An arginine flanked by two glutamates juts from a helix of the target, a bacterial DsrE family protein. Beside it lie a small hydrophobic patch and two short loops, and together they form the site for the nanobody followed here. Every structure and every effect on binding below comes from computation, not from an experiment.

The target sequence: MRHLSPLIALALLAPAAGAQQRSQSGPIIHSTGAVYALPSPDFETARDQEYKVAFEIGSASPSPDRLNVSLNTVARYLNMHAQAGVPTDQIHAAVVVHGTAGWEMLDDDAYRERPGVENPNSELIRELVASGAQVILCGQTAAGRGIPTDRLADGVQLSLSAMTAFLVLQEEGYRVNPW

The starting nanobody: EVQLVESGGGLVQPGGSLRLSCAASGRISSFFTIAWYRQAPGKGRELVAGILSNGFKNYADSVKGRFTISRDNAKNTLYLQMNSLRPEDTAVYYCVAAKEYKRGRKFGDEDAMDYWGQGTLVTVSS

Predicted starting complex, target first:
């Protein structure tokens, strides 16, 4: 006697494209860095390519209790390429921080001493470091502004200058991405 | 489970050098932190040097300029090159690792480390 295995196909009606578009965080950065899905872009995202980008951040958030949106852009860059199917070990970021943004590289205790709030960027900086991203503070900024370099968030690196950091990163294959 | 096995300890004269090795059973490049701790007789454990997942290297003030931490991802091995050794460097040296970032913990906090090797004894004596 032949066994008949009925194939039950449950056709799920997906919502129309664009009707319920939500940005989603992850898989690299979870606290922020939400991006929209784009399943079929015409300008193809090569998945067998190394992606190396150096970001420049020179301005602090307008408010001391708000996340720096330029740091969020770095998180979005990491997440969007991972969500697009680029292997995580092929996605690299560096962040070169100078100007007023330099104050945002302080640990929570040091940061709190000025505006009286915890550093709103702390968790994102920790996640960036944990992802393997280079987070680099311009040493000229730190010296000129009096930023205590022994009180930086863990994993933040001090460079001679932002210019030096960009030169070194470019020798390592990082591109400077217009924001 | 991750296993960490240290080697390279021994007796050395002051001013001498040793190189410690740590073989890991897990992929060393995937750890958030991999580091060396030491415990001198009658003392607590202290961080000697560590490497974060972004390649940042941190050293205790007492060893800066004398010790160099490095890793070989292909061999899955962590190293500690110890130069200009002093009697106060006498300790059991532990290879340690944290698999993932732990929210609310500082990098290098002892209680953030998930895995500890059994240690290798370094004795610096004439």
């Amino acid at each position: 006697m032949r066994h008949l295995s009925p194939l039950i196909a449950l056709a799920l009606l997906a919502p129309a494209a664009g009707a319920q578009q939500r940005s989603q965080s992850g898989p690299i950065i979870h606290s922020t860095g939400a991006v929209y899905a784009l399943p079929s872009p015409d300008f193809e995202t090569a998945r067998d390519q190394e992606y190396k980008v150096a970001f420049e951040i020179g301005s602090a958030s307008p408010s001391p209790d708000r996340l720096n949106v330029s740091l969020n852009t770095v998180a979005r860059y990491l997440n969007m390429h991972a969500q697009a199917g680029v292997p995580t070990d092929q996605i690299h970021a560096a962040v070169v921080v100078h100007g007023t943004a330099g104050w945002e590289m302080l640990d929570d205790d040091a940061y709190r001493e000025r505006p009286g709030v915890e550093n709103p960027n702390s968790e994102l900086i920790r996640e960036l470091v944990a992802s393997g991203a280079q987070v680099i503070l311009c040493g000229q900024t730190a010296a000129g502004r009096g930023i205590p370099t022994d009180r930086l968030a863990d994993g933040v690196q001090l460079s001679l200058s932002a210019m030096t950091a960009f030169l070194v990163l470019q020798e390592e294959g990082y591109r400077v991405n217009p924001w | 489970e991750v296993q960490l096995v240290e080697s390279g300890g021994g007796l050395v004269q002051p001013g001498g050098s040793l190189r410690l090795s740590c073989a890991a059973s897990g992929r060393i490049s995937s750890f958030f932190t991999i580091a060396w701790y030491r415990q001198a007789p009658g003392k607590g454990r202290e961080l000697v040097a560590g490497i974060l997942s972004n390649g940042f290297k941190n050293y205790a003030d007492s060893v800066k300029g004398r010790f160099t931490i490095s890793r070989d991802n292909a061999k899955n091995t962590l190293y500690l090159q110890m130069n200009s050794l002093r009697p106060e460097d006498t300790a059991v040296y532990y290879c340690v690792a944290a698999k993932e970032y732990k929210r609310g913990r500082k990098f290098g906090d002892e209680d953030a480390m998930d895995y500890w090797g059994q240690g290798t004894l370094v004795t610096v004596s004439s």

Residues are numbered sequentially along each chain, not by an antibody scheme. The target's arginine is Arg126, its patch is Val129 and Ala130, and the nanobody faces them with its binding loops, CDR1 to CDR3.

## Candidate 1: Phe56Arg/Tyr101Phe

The binder's Phe56, in CDR2, rests on target Gly155 and Gln157. Its Tyr101, in CDR3, lies along the helix and hydrogen-bonds to target Glu123. With both mutated, the candidate scores below the start and is dropped. The model cannot place it reliably, so contacts offer no explanation, and neither mutation can be blamed alone.

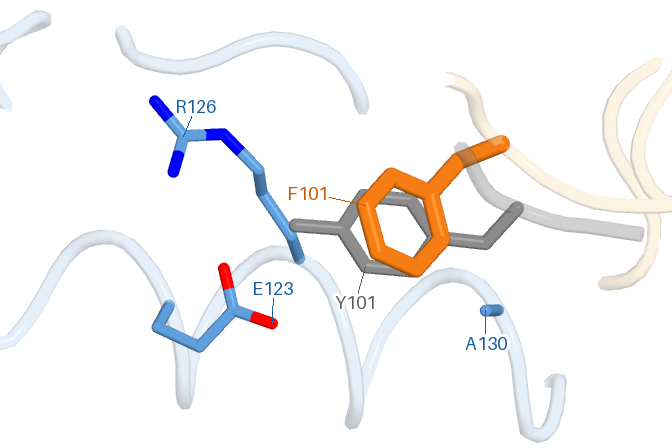
Tyr101Phe is overlaid on the earlier pose, with the old side chain in gray, the new in orange, and target Glu123, Arg126 and Ala130 in blue. Dashes in these pictures mark polar contacts in a single prediction; the text goes by what most predictions agree on, which may be fewer bonds.

## Candidate 2: Gly108Phe

Gly108, in CDR3, has no lasting contact with the target. Phenylalanine here makes the nanobody more likely to bind, by the model, and this becomes the best design so far. The ring only grazes target Asp154, while binder Ser53 loses hydrogen bonds, so the contacts leave the gain unexplained.

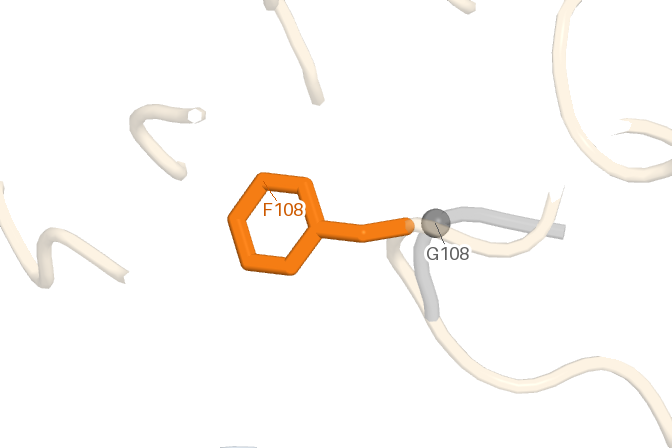
Gly108Phe is shown with no target residue near enough to draw.

## Candidate 3: Phe32Val

In CDR1, Phe32 leans on target Ala130. The valine version scores far above the best design so far and replaces it. Val32 still meets Ala130, binder Leu52 and Ser53 regain contact with target Val129, and binder Arg27 forms a salt bridge with target Asp89. A smaller side chain probably lets the neighboring loop settle against the helix.

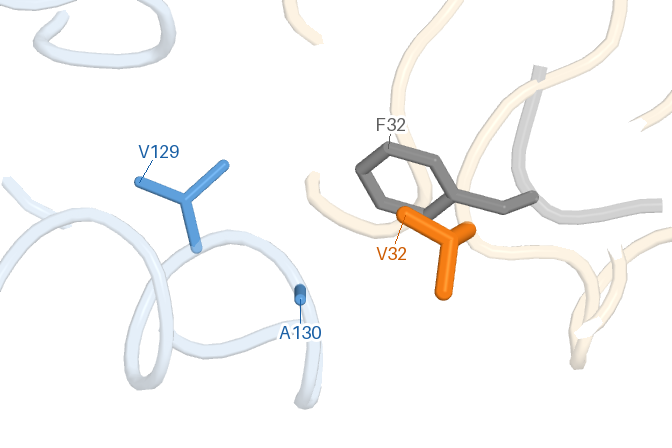
Phe32Val appears beside target Val129 and Ala130.

## Candidate 4: Phe31Ile

Next door in CDR1, Phe31 makes no steady contact. By the model, the isoleucine variant is less likely to bind, so phenylalanine stays. Ile31 does not engage the target either, but binder Leu52 leaves target Val129 while other contacts form, suggesting an indirect effect through loop shape.

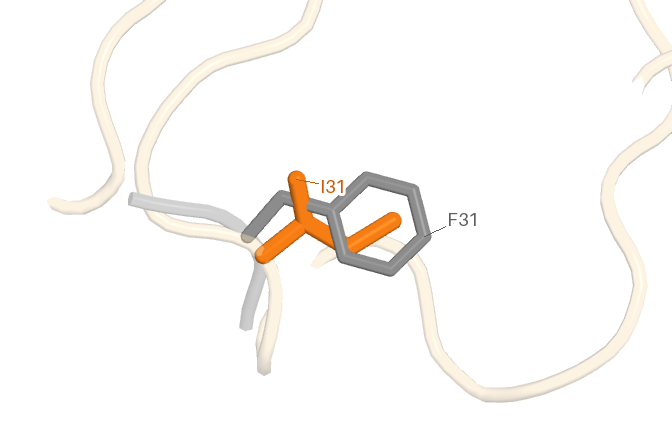
Phe31Ile is shown without target residues, none being close enough.

## Candidate 5: Asn58Lys/Arg103Pro

Asn58 in CDR2 has no regular partner, while Arg103 in CDR3 makes a salt bridge with target Glu123. The double mutant scores above the best design so far, and both mutations carry forward.

Lys58 forms a salt bridge with target Asp154, and binder Phe56 spreads onto target Asp154, Val156 and Gln157. Pro103 hardly reaches Glu123, and binder Arg27 loses its salt bridge. The new charge pair and broader packing may outweigh those losses, but neither mutation is tested alone.

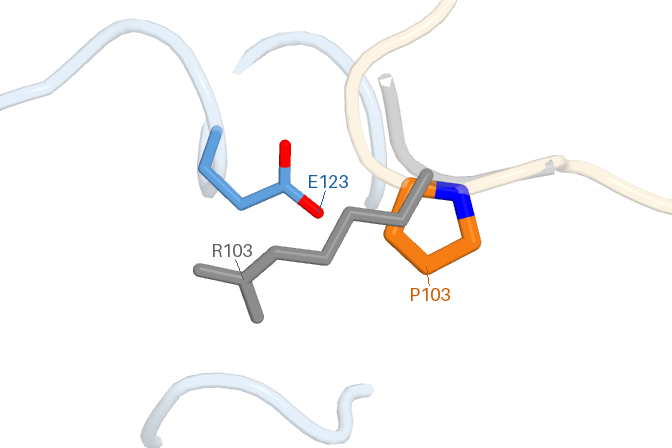
Arg103Pro appears with target Glu123.

## Candidate 6: Val32Leu

The binder's Val32 sits against target Ala130. Lengthening it to leucine scores below the best design so far, and valine is retained. Leu32 still touches Ala130, but binder Leu52 and Ser53 lose their hold on the helix. As with phenylalanine, extra bulk seems to prop the surfaces apart.

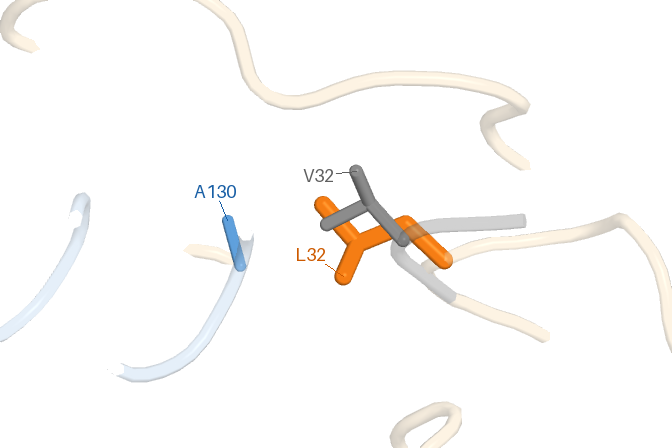
Val32Leu is shown next to target Ala130.

## Candidate 7: Tyr101Met/Phe107Met

These CDR3 rings cover the target helix, Tyr101 over Glu123, Arg126, Glu127 and Ala130, and Phe107 over Arg126, Val129 and Ala130. The model finds the methionine pair less likely to bind, and it is set aside. Met107 keeps the same partners, whereas Met101 touches only Arg126 and Glu127 and lacks tyrosine's hydrogen bonds. That loss may matter, as may the added flexibility at either position.

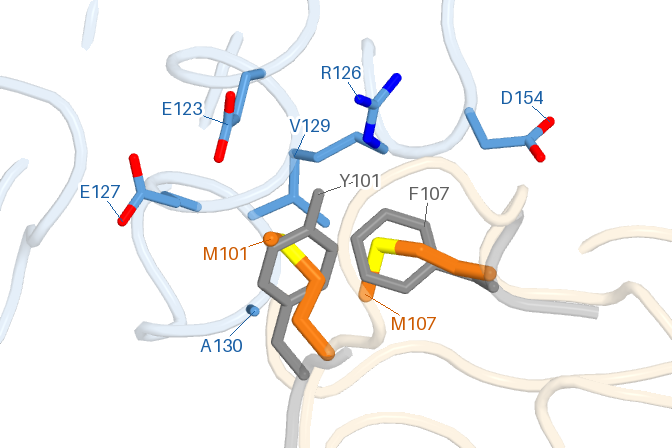
Tyr101Met/Phe107Met appears with target Glu123, Arg126, Glu127, Val129, Ala130 and Asp154.

## Candidate 8: Phe56Tyr

The binder's Phe56 lies across the target stretch from Asp154 to Gln157. Tyrosine scores about level with it, leaving the best design so far unchanged. The new ring covers the same residues, and its hydroxyl apparently adds little.

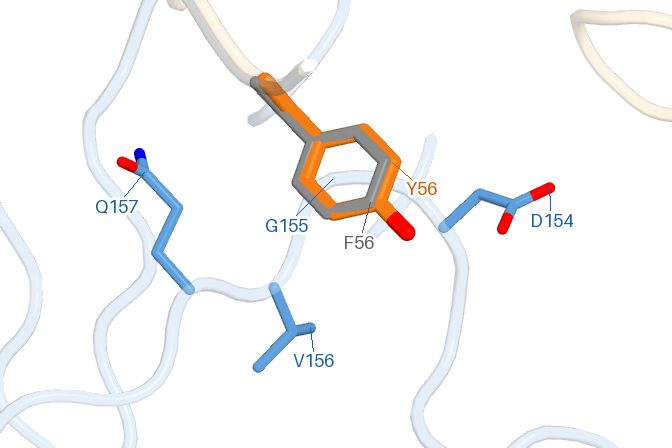
Phe56Tyr is shown with target Asp154, Gly155, Val156 and Gln157.

## Candidate 9: Arg105Asn

Arg105, in CDR3, just brushes target Arg126. With asparagine, predicted binding is about as likely as before, and the mutation is not kept. Asn105 is equally peripheral, which may be why removing a positive charge near the target's arginine brings no clear benefit.

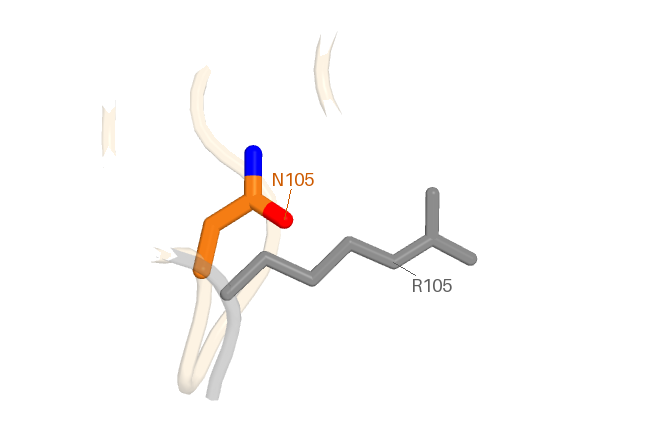
Arg105Asn is pictured with no target residue in drawing range.

## Candidate 10: Tyr101Arg

Besides covering the helix, binder Tyr101 hydrogen-bonds to target Glu123 and Arg126. Arginine scores below the best design so far and is dropped. It makes a salt bridge with Glu123, but loses contact with target Glu127 and brings a positive charge close to Arg126. A neutral, polar ring probably suits this mix of charges better.

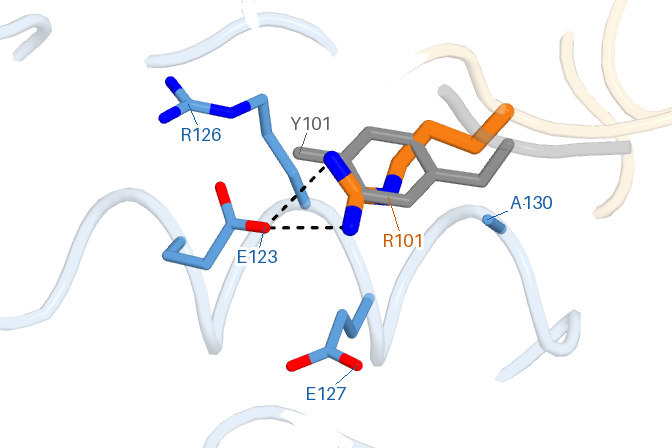
Tyr101Arg appears among target Glu123, Arg126, Glu127 and Ala130.

## Candidate 11: Leu52Arg

Leu52, in CDR2, makes a hydrophobic contact with target Val129. The arginine candidate is far less likely to bind, by the model, so leucine stays. No dependable pose emerges, though a long, charged side chain would plausibly be hard to bury against valine.

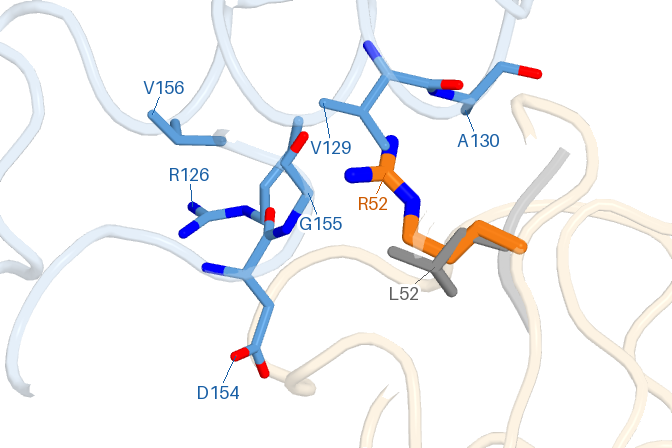
Leu52Arg is overlaid on the earlier pose, near target Arg126, Val129, Ala130 and Asp154 to Val156.

## Candidate 12: Asn54Arg

Asn54, in CDR2, nestles against target Gly132 and hydrogen-bonds to the backbone of Ala133 and Gly155, while its own backbone bonds to target Gln134. Arginine here scores far below the best design so far and is discarded.

Arg54 reaches instead for the backbone of target Thr88 and Ser131. The nanobody shifts, and its Val32 and Ser53 lose their helix contacts. Arginine appears too long to bridge the two target loops as asparagine does.

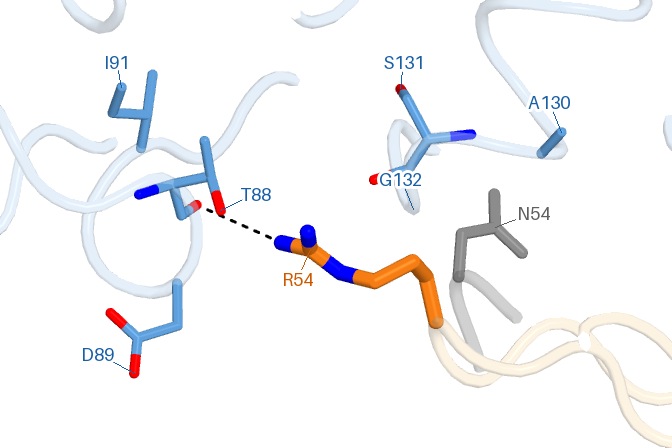
Asn54Arg is shown with the old binder overlaid on the new pose, near target Thr88, Asp89, Ile91 and Ala130 to Gly132.

## Candidate 13: Asn54Ser/Phe56Thr

This pair shrinks both the binder's loop-bridging Asn54 and its Phe56, which covers target Asp154 to Gln157. The model rates the result much less likely to bind, and neither mutation is kept. Ser54 has no persistent contact, and Thr56 reaches only target Gly155. Both seem too short, though their shares of the loss cannot be separated.

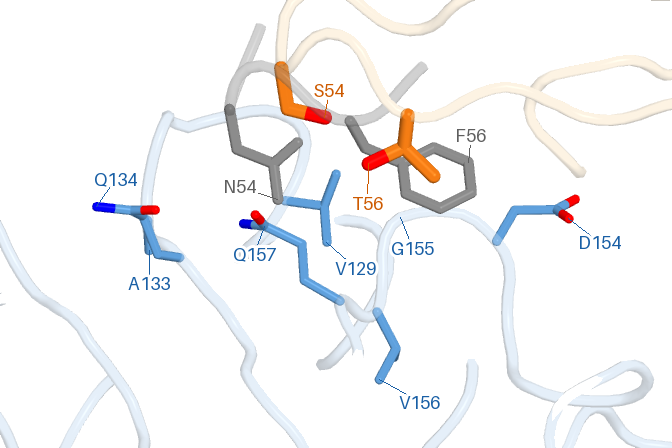
Asn54Ser/Phe56Thr appears with target Val129, Ala133, Gln134 and Asp154 to Gln157.

## Candidate 14: Tyr101Asn/Phe107Val

The two CDR3 rings around target Arg126 and Ala130 give way to smaller side chains. This candidate scores below the best design so far, which stands. Asn101 keeps only a hydrogen bond to target Glu123, and Val107 touches target Arg126 and Asp154 but leaves the hydrophobic patch. The hydrogen bond apparently cannot make up for the lost packing.

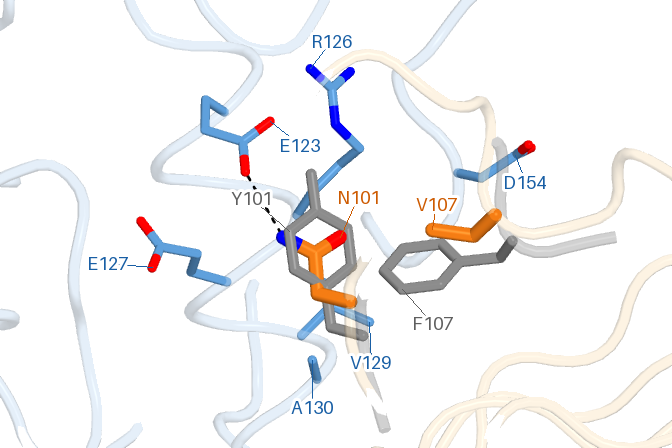
Tyr101Asn/Phe107Val is shown with target Glu123, Arg126, Glu127, Val129, Ala130 and Asp154.

## Candidate 15: Phe56Met

Binder Phe56 spans target Asp154 to Gln157, beside the binder's Lys58. Methionine makes binding less likely in the model and is not adopted. Met56 loses Asp154, Lys58 loses its salt bridge there, and binder Leu52 slips off target Val129, although binder Phe107 picks up Asp154. A flat ring may help hold this side of the interface in place.

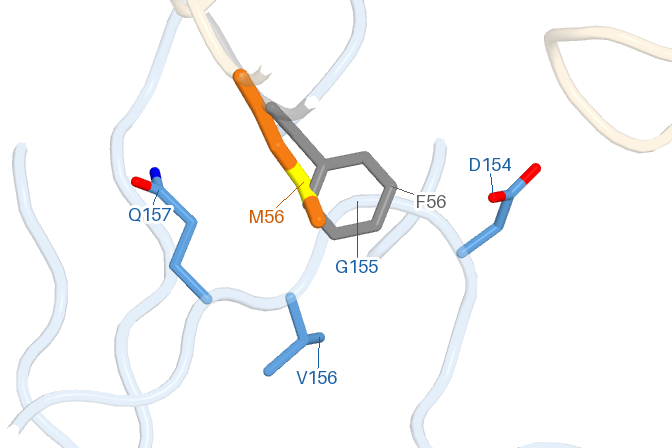
Phe56Met appears beside target Asp154, Gly155, Val156 and Gln157.

## What the target wants

The best design overall is candidate 5, which carries Phe32Val/Asn58Lys/Arg103Pro/Gly108Phe. It scores far above the start, and its interface is predicted with confidence.

Its sequence: EVQLVESGGGLVQPGGSLRLSCAASGRISSFVTIAWYRQAPGKGRELVAGILSNGFKKYADSVKGRFTISRDNAKNTLYLQMNSLRPEDTAVYYCVAAKEYKPGRKFFDEDAMDYWGQGTLVTVSS

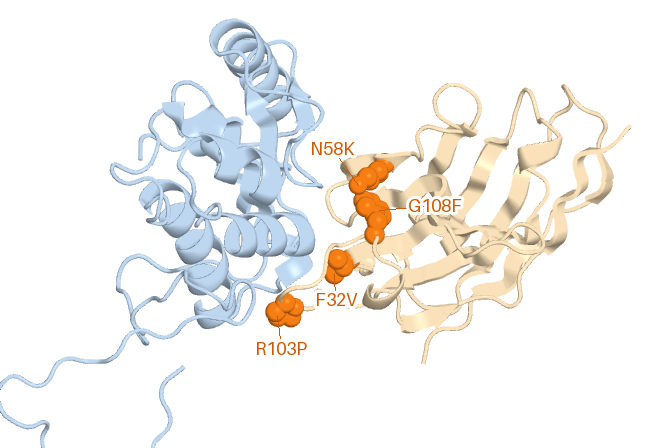
The whole complex shows the target in pale blue and the binder in pale orange, with side chains that differ from the start as orange spheres.

Along the target helix, the predictions favor a compact valine at binder position 32, a hydrophobic Leu52, and Ser53 within hydrogen-bonding reach of the backbone. They also favor the binder's rings Tyr101 and Phe107 around target Arg126, though Phe107 is never mutated alone.

At the target loops, they favor binder Asn54 for its backbone hydrogen bonds and an aromatic ring at position 56, either phenylalanine or tyrosine. Target Asp154 is met by binder Phe108 and the positive Lys58, whose benefit is seen only together with Pro103.

The predictions argue against extra bulk at binder position 32, isoleucine at 31, arginine at 52, 54 or 101, and trading the interface rings for small or flexible side chains. Although this site is rich in charges, most of what the model favors here is close fit and hydrogen bonding to backbone.